# Editing a nanobody against a putative cupin domain-containing protein

The target, a putative cupin domain-containing protein from a viral metagenome: MKFEKIHEDNRGEIYLVLDALREGRELTLFTTRNGYARGGCIHRKSGESCVVIKGEIKYWIGDNTPIIMSRGDTCYIEAGVPHYFVALTDETVVMEWGALPEEKKEKYPPSRFIVDIINKRRSGIR

The starting nanobody, numbered sequentially along its chain: QVQLVESGGGVVQTGDSLMLSCTVSGHISLDNIMGWFRQTPRKQREFVAAIDLQFGITIYGNSVKGRFTVSRDNAKNMVYLRMNSLKPEDTAVYFCAVNNAEDLKYYLVKSYAYWGQGTQVTVSS

Here is the predicted structure of the unmutated complex.
């Protein structure tokens, strides 16, 4: 049995692990190649938990000093707090959960600008 | 050393358009971000707009979004700010700046290493 792959690109894959309609909260798994970023969004109504399953990431959460997270490290991101991470190692695996049903992630332009630059520089395309 | 010179400021009426230019002399990298900030008396500098030199990705402050457009011409080492639908609230000294290339926090004044002297824009009622 495999998790549903809901997205794939040069950075890696995103899998739906638990459907929010069944459990009341969404659980997703992200794979990310070294040097790529994910996120640049906010959840206005719900907080979100994060755990690093494999590898290391650097996580910018709000205006706080970024934190380095490795296997087994967790964090909680409060509702309305913009966040993004960068993979520091190859084949990083991160799980995130706690999003409410039907709450769509909202792009947060200040963070999306940063994420887009990081990803374009890493890909070498253009 | 990098030097920045703004030009194109002046006195205009509410609703007018104006284009500012920023000429960059010296060596900068395509990894740099160019920012525009503005300052009124008794206030700290407010972020206006930024552009990534390598890819041309832009971002705008909420008060100017939809009215202002930032662009660049890397061949001429120039960055532009086109300001449409100007309001009295846009009256300020406008500065261009170049970031430290490793610092992508484009909205923070402290992320910028080099600054121009500024150009005055005055929007009459």
């Amino acid at each position: 049995m495999k998790f549903e792959k809901i997205h794939e690109d040069n950075r890696g894959e995103i899998y739906l692990v638990l459907d929010a309609l069944r459990e009341g909260r969404e659980l997703t798994l992200f794979t990310t190649r070294n040097g790529y970023a994910r996120g640049g969004c906010i959840h206005r109504k719900s907080g979100e938990s994060c755990v690093v399953i494999k590898g290391e990431i650097k996580y910018w959460i709000g205006d706080n000093t970024p934190i380095i997270m490795s296997r087994g490290d967790t964090c909680y991101i409060e509702a309305g707090v913009p966040h993004y991470f960068v993979a520091l190692t190859d084949e990083t695996v991160v799980m995130e959960w706690g999003a409410l049903p039907e709450e769509k992630k909202e792009k947060y332009p200040p963070s999306r600008f940063i994420v887009d630059i990081i990803n374009k520089r890493r890909s070498g395309i253009r | 050393q990098v030097q920045l010179v703004e030009s194109g400021g002046g006195v205009v009426q509410t609703g007018d358009s104006l284009m500012l230019s920023c000429t960059v002399s010296g060596h900068i990298s395509l990894d740099n971000i160019m920012g525009w900030f503005r300052q009124t008396p008794r206030k700290q500098r407010e972020f206006v707009a930024a552009i990534d030199l390598q890819f041309g990705i832009t971002i705008y402050g909420n008060s100017v979004k939809g009215r202002f457009t930032v662009s660049r011409d890397n061949a001429k080492n120039m960055v532009y700010l086109r300001m449409n639908s100007l309001k009295p609230e846009d009256t300020a000294v406008y500065f261009c700046a170049v970031n430290n290339a490793e610092d992508l926090k484009y909205y923070l004044v402290k992320s910028y290493a080099y600054w121009g002297q500024g150009t005055q824009v005055t929007v009459s009622s």

All structures and effects on binding below are a computer model's predictions, plausible estimates rather than measurements.

## Phenylalanine 55 to tyrosine

This CDR2 edit was predicted to leave binding about the same, so the starting design was kept. Both rings lay against the target's Lys120 and Arg121. Tyrosine added a hydrogen bond to the Lys120 backbone but lost contact with Arg126, perhaps an even trade.

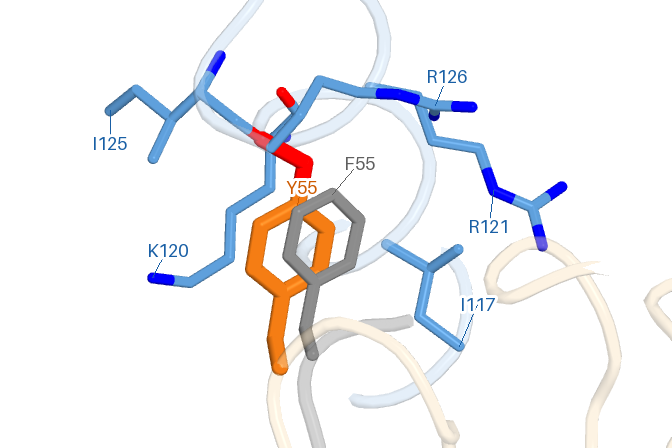
Phenylalanine 55 (gray) to tyrosine (orange), with the target's Lys120, Arg121 and Arg126 (blue). Only one of the repeated predictions is pictured each time, with dashes for its possible hydrogen bonds; the discussion ignores those that don't recur across predictions.

## Asparagine 32 to aspartate and isoleucine 59 to phenylalanine

Together these edits were predicted to weaken binding greatly, and were dropped. Asn32 in CDR1 had only grazed the target's Arg121, while Ile59 in CDR2 had rested on its Pro109 and Phe113. The new complex could not be modelled reliably, leaving the cause unknown.

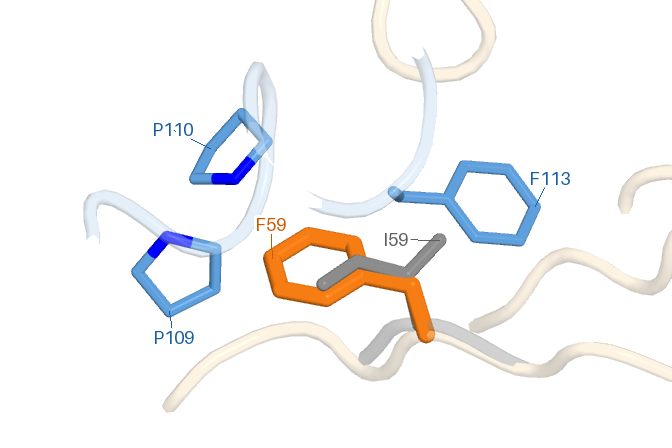
Isoleucine 59 to phenylalanine, with the target's Pro109, Pro110 and Phe113.

## Tyrosine 106 to threonine

Predicted binding strengthened with this CDR3 edit, giving the best design so far. Tyrosine had covered the target's Pro110 and Phe113. Threonine touched only Phe113, and the binder's Ile59 now reached Pro110. The smaller side chain may have let the neighboring surfaces settle together.

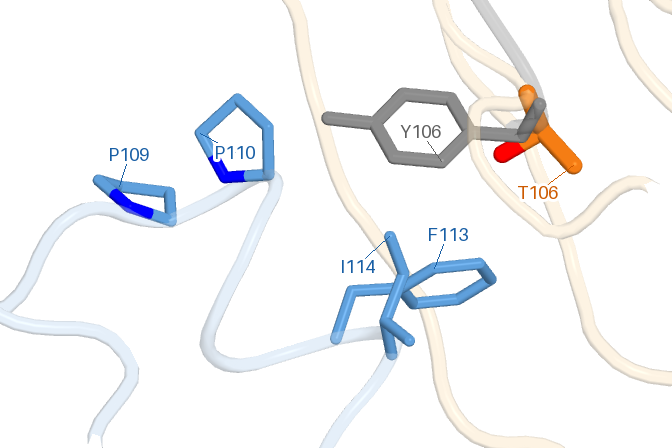
Tyrosine 106 to threonine, with the target's Pro110 and Phe113.

## Aspartate 31 to serine and leucine 104 to methionine

This pair made little difference to predicted binding and was not kept. In CDR1, serine retained a backbone hydrogen bond to the target's Arg121, but lost aspartate's packing there and its salt bridge to Arg126. In CDR3, methionine extended leucine's contact with the target's Ile114 to Ile117, possibly compensating.

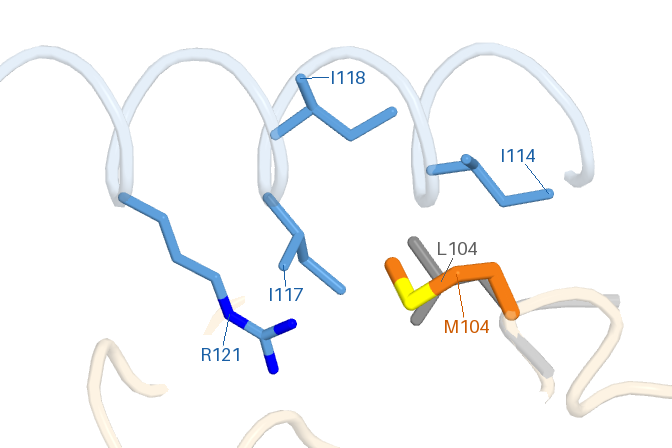
Leucine 104 to methionine, with the target's Ile114 and Ile117.

## Aspartate 52 to asparagine and threonine 58 to glutamine

Binding was predicted to hold steady, and both CDR2 edits were set aside. Residue 52 lay against the target's Ile117 whether charged or neutral, and residue 58 still only brushed its Phe113. Aspartate's charge apparently contributed little in this design.

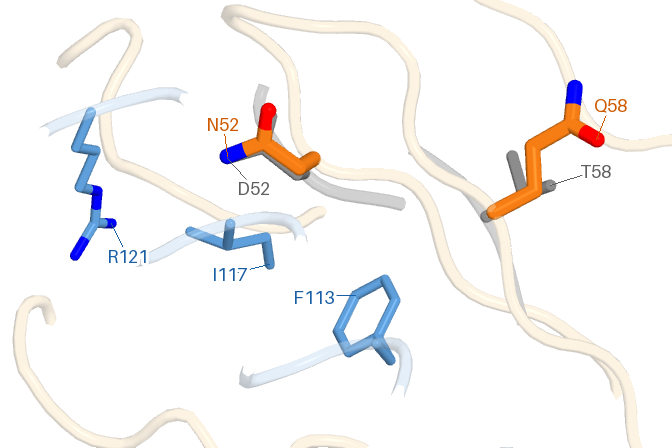
Aspartate 52 to asparagine and threonine 58 to glutamine, with the target's Phe113 and Ile117.

## Aspartate 31 to asparagine and lysine 105 to glycine

These edits left predicted binding essentially unchanged and were not adopted. Asn31 kept the packing and backbone hydrogen bond with the target's Arg121, losing only the salt bridge to Arg126. Lys105 in CDR3 had merely skimmed the target's Asp63 and Ile114, so removing its side chain probably cost little.

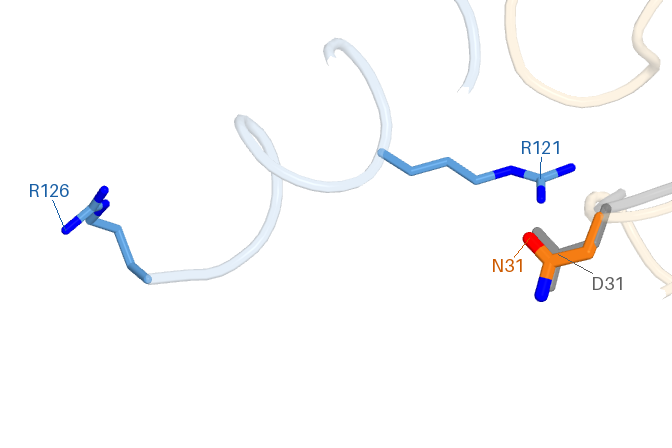
Aspartate 31 to asparagine, with the target's Arg121 and Arg126.

## Threonine 58 to glycine and leucine 104 to isoleucine

A sharp weakening of binding was predicted, and the pair was discarded. Thr58 had been marginal to the interface, while Leu104 had sat on the target's Ile114. Glycine can loosen a backbone and isoleucine branches close to it, but without a trustworthy model of the complex neither could be blamed.

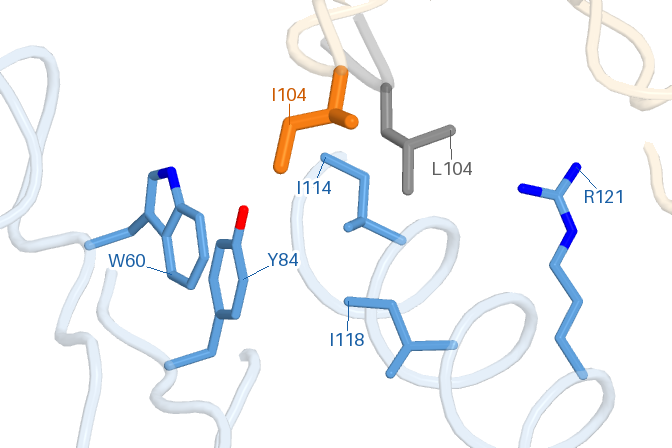
Leucine 104 to isoleucine, with the target's Trp60, Tyr84 and Ile114.

## Leucine 104 to valine and threonine 106 to isoleucine

These CDR3 edits were predicted to weaken binding and were rejected. The two positions still met the target's Ile114 and Phe113, respectively. Elsewhere, the binder's Asp31 lost its packing and backbone hydrogen bond with the target's Arg121. Gln54 gained a hydrogen bond to that arginine and Lys105 met the target's Asp63, suggesting a shifted, less favorable fit.

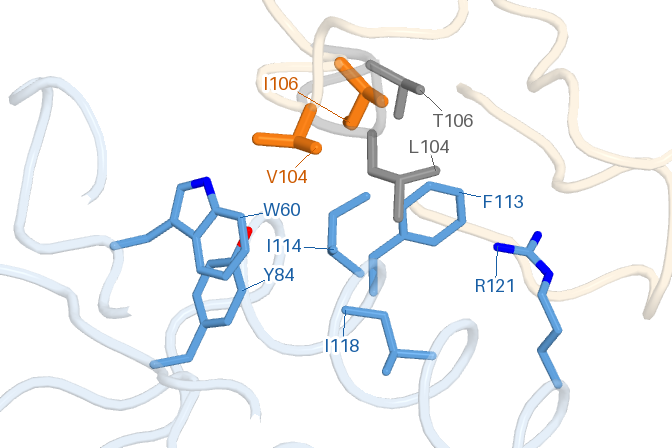
Leucine 104 to valine and threonine 106 to isoleucine, with the target's Phe113, Ile114 and Arg121.

## Phenylalanine 55 to leucine

Leucine weakened predicted binding, so phenylalanine stayed. Contact with the target's Lys120 survived, but both residue 55 and the binder's Asp31 stopped packing against Arg121. A flat aromatic ring probably suited the long arginine side chain better than a branched aliphatic group did.

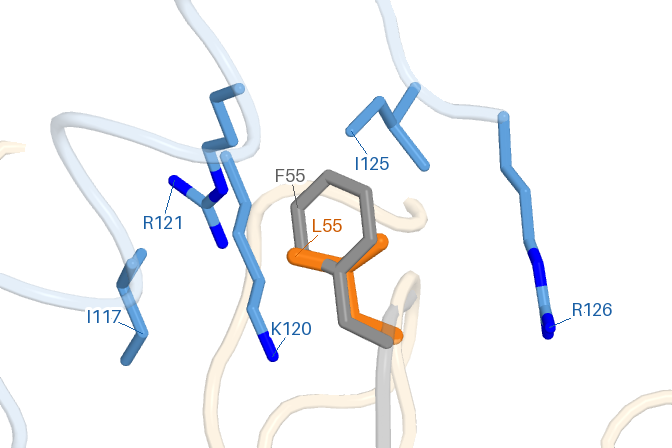
Phenylalanine 55 to leucine, with the target's Lys120 and Arg121.

## Aspartate 52 to glutamate and phenylalanine 55 to tyrosine

The combination was predicted to strengthen binding and became the best design so far. Glu52 stayed on the target's Ile117 and formed a salt bridge with Arg121, which aspartate had made in the starting design but not in the Thr106 design. Tyr55 preserved the ring's contacts, while the binder's Thr106 eased away from the target's Phe113. Since tyrosine alone had earlier been neutral, glutamate's longer reach was the likelier cause, although it was not tested alone.

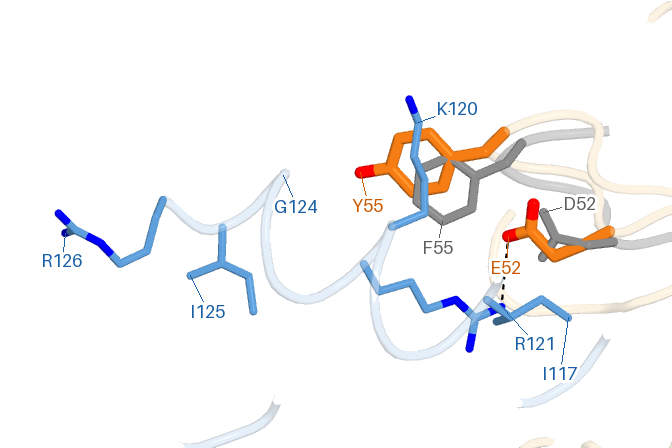
Aspartate 52 to glutamate and phenylalanine 55 to tyrosine, with the target's Ile117, Lys120 and Arg121.

## Aspartate 31 to asparagine and valine 109 to leucine

No appreciable change in binding was predicted, and neither edit was retained. Asn31 reproduced aspartate's packing and backbone hydrogen bond with the target's Arg121, neither of which required a charge. In CDR3, neither valine nor leucine made lasting contact with the target.

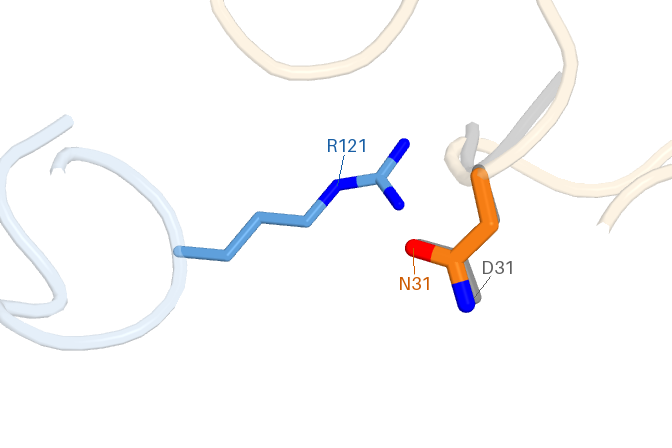
Aspartate 31 to asparagine, with the target's Arg121.

## Threonine 106 to leucine

This edit was predicted to weaken binding, and threonine remained. Leucine packed against the target's Phe113, which threonine only grazed, so added contact did not explain the result. Together with the tyrosine comparison, it suggested that position 106 preferred a small, polar side chain.

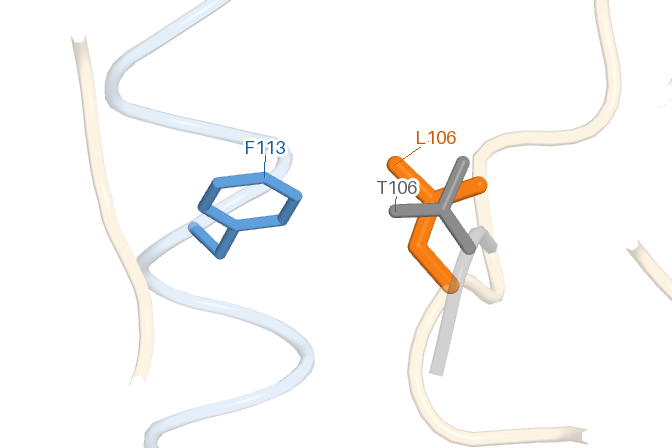
Threonine 106 to leucine, with the target's Phe113.

## Isoleucine 33 to glycine and tyrosine 55 to tryptophan

Predicted binding fell steeply, and the edits were abandoned. Glycine removed a hydrophobic CDR1 contact with the target's Phe113, although the binder's Thr106 regained contact there. Tryptophan still lay on the target's Lys120 and Arg121, but the salt bridge from the binder's Glu52 disappeared. The lost packing, the bulkier ring or both could have been responsible.

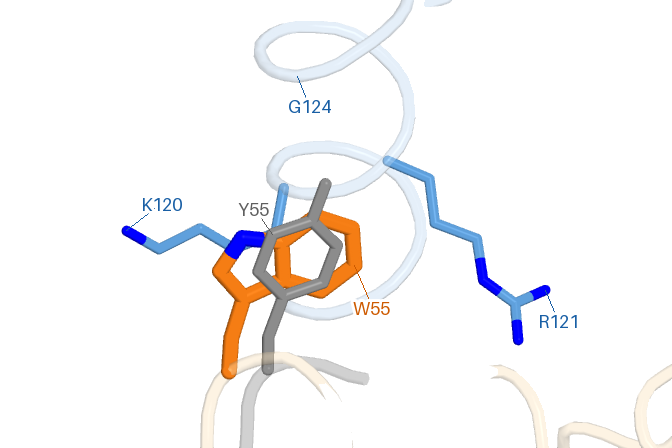
Tyrosine 55 to tryptophan, with the target's Lys120 and Arg121.

## Tyrosine 55 to glutamine and isoleucine 57 to tyrosine

These CDR2 edits were predicted to weaken binding severely and were not carried forward. They removed the ring beside the target's Lys120 and Arg121 and enlarged a residue nestled among its Phe113, Asp116, Ile117 and Lys120. Either could have spoiled the fit, but the new complex was too uncertain to interpret.

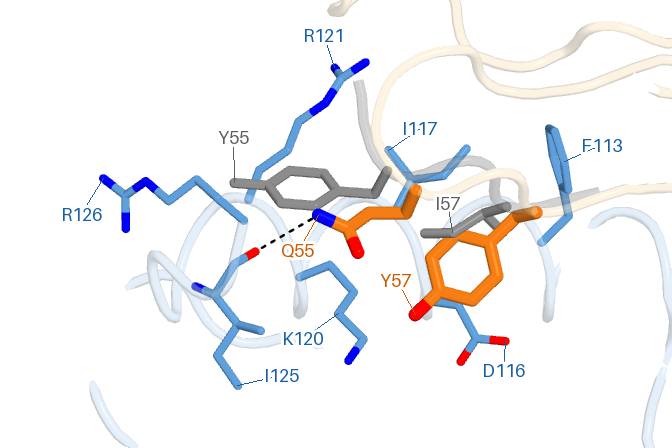
Tyrosine 55 to glutamine and isoleucine 57 to tyrosine, with the target's Phe113, Ile117, Lys120 and Arg121.

## Tyrosine 107 to aspartate and valine 109 to leucine

This CDR3 pair was predicted to strengthen binding and became the best design so far. Tyr107 had rested on the target's Pro110. Asp107 instead packed against and hydrogen-bonded to the target's Tyr108, while Leu109 took over Pro110, where valine had made no stable contact.

The interface shifted more widely too. The binder's Leu30 and Asp31 gained, respectively, a backbone hydrogen bond and a salt bridge to the target's Arg121. Ile33 moved from the target's Phe113 to Ile117, Ile57 left Asp116, and Ile59 left Pro110. Leu109 had shown no benefit alongside Asn31, so it may have needed Asp107 to reposition the loop.

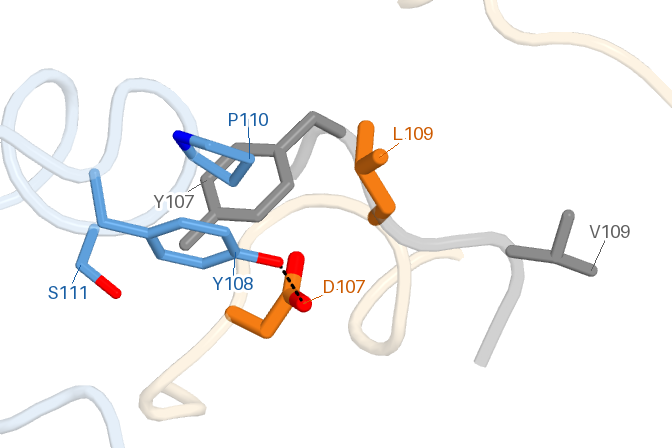
Tyrosine 107 to aspartate and valine 109 to leucine, with the old binder overlaid on the new pose beside the target's Tyr108 and Pro110.

## Aspartate 107 to glutamate and leucine 109 to phenylalanine

Enlarging both residues was predicted to weaken binding greatly, and the edits were dropped. Phe109 still touched the target's Pro110, but Glu107 lost Tyr108, and the binder's Leu104 lost its packing and backbone hydrogen bond with the target's Trp60. Some earlier CDR1 and CDR2 contacts returned, suggesting that the larger side chains had undone the new arrangement.

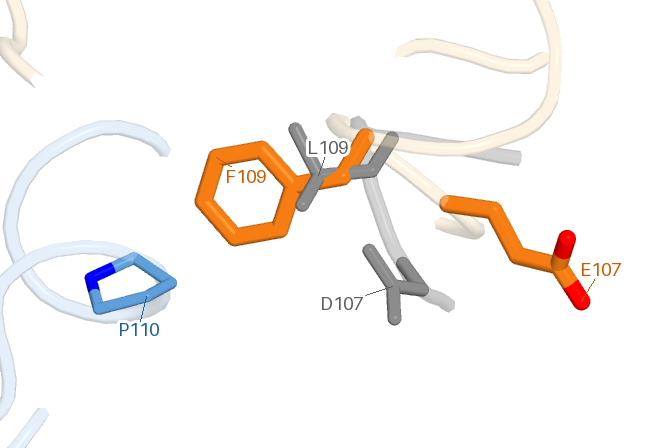
Aspartate 107 to glutamate and leucine 109 to phenylalanine, with the old binder overlaid on the new pose beside the target's Pro110.

## What this target wants from a binder

The best design overall carried Glu52, Tyr55, Thr106, Asp107 and Leu109. It was predicted, with a confidently modelled interface, to bind far more strongly than the starting nanobody.

Its sequence: QVQLVESGGGVVQTGDSLMLSCTVSGHISLDNIMGWFRQTPRKQREFVAAIELQYGITIYGNSVKGRFTVSRDNAKNMVYLRMNSLKPEDTAVYFCAVNNAEDLKTDLLKSYAYWGQGTQVTVSS

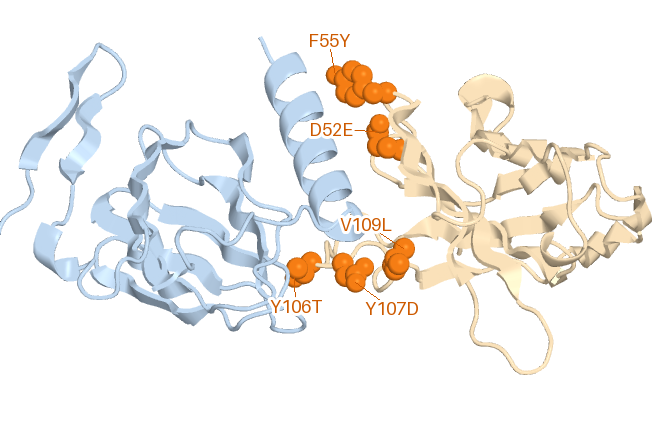
The final complex, with the target pale blue, the binder pale orange and the changed side chains as orange spheres.

The predictions favored surrounding the target's Arg121 with glutamate at binder position 52, phenylalanine or tyrosine at 55, and backbone hydrogen bonds from 30 and 31. The side chain at 31 appeared tolerant. The binder's hydrophobic Ile33, Ile57 and Ile59 covered the helical surface around the target's Phe113 and Ile117, and every design that altered one fared much worse, though always with a second edit present.

In CDR3, the predictions favored a small, polar residue at 106, with aspartate at 107 and leucine at 109 facing the target's Tyr108 and Pro110. In the final model, Thr106 sat against the target's Trp60, Gly62, Pro82 and Tyr84 and hydrogen-bonded to the Gly62 backbone. The binder's Leu104 rested on Trp60, its Leu108 covered Pro110, Phe113 and Ile114, and its Lys110 formed a salt bridge with Asp63.

The predictions argued against leucine at binder position 55, large hydrophobic residues at 106, and enlarging 107 and 109 together. Valine or isoleucine at 104 also warranted caution, although neither was tested alone.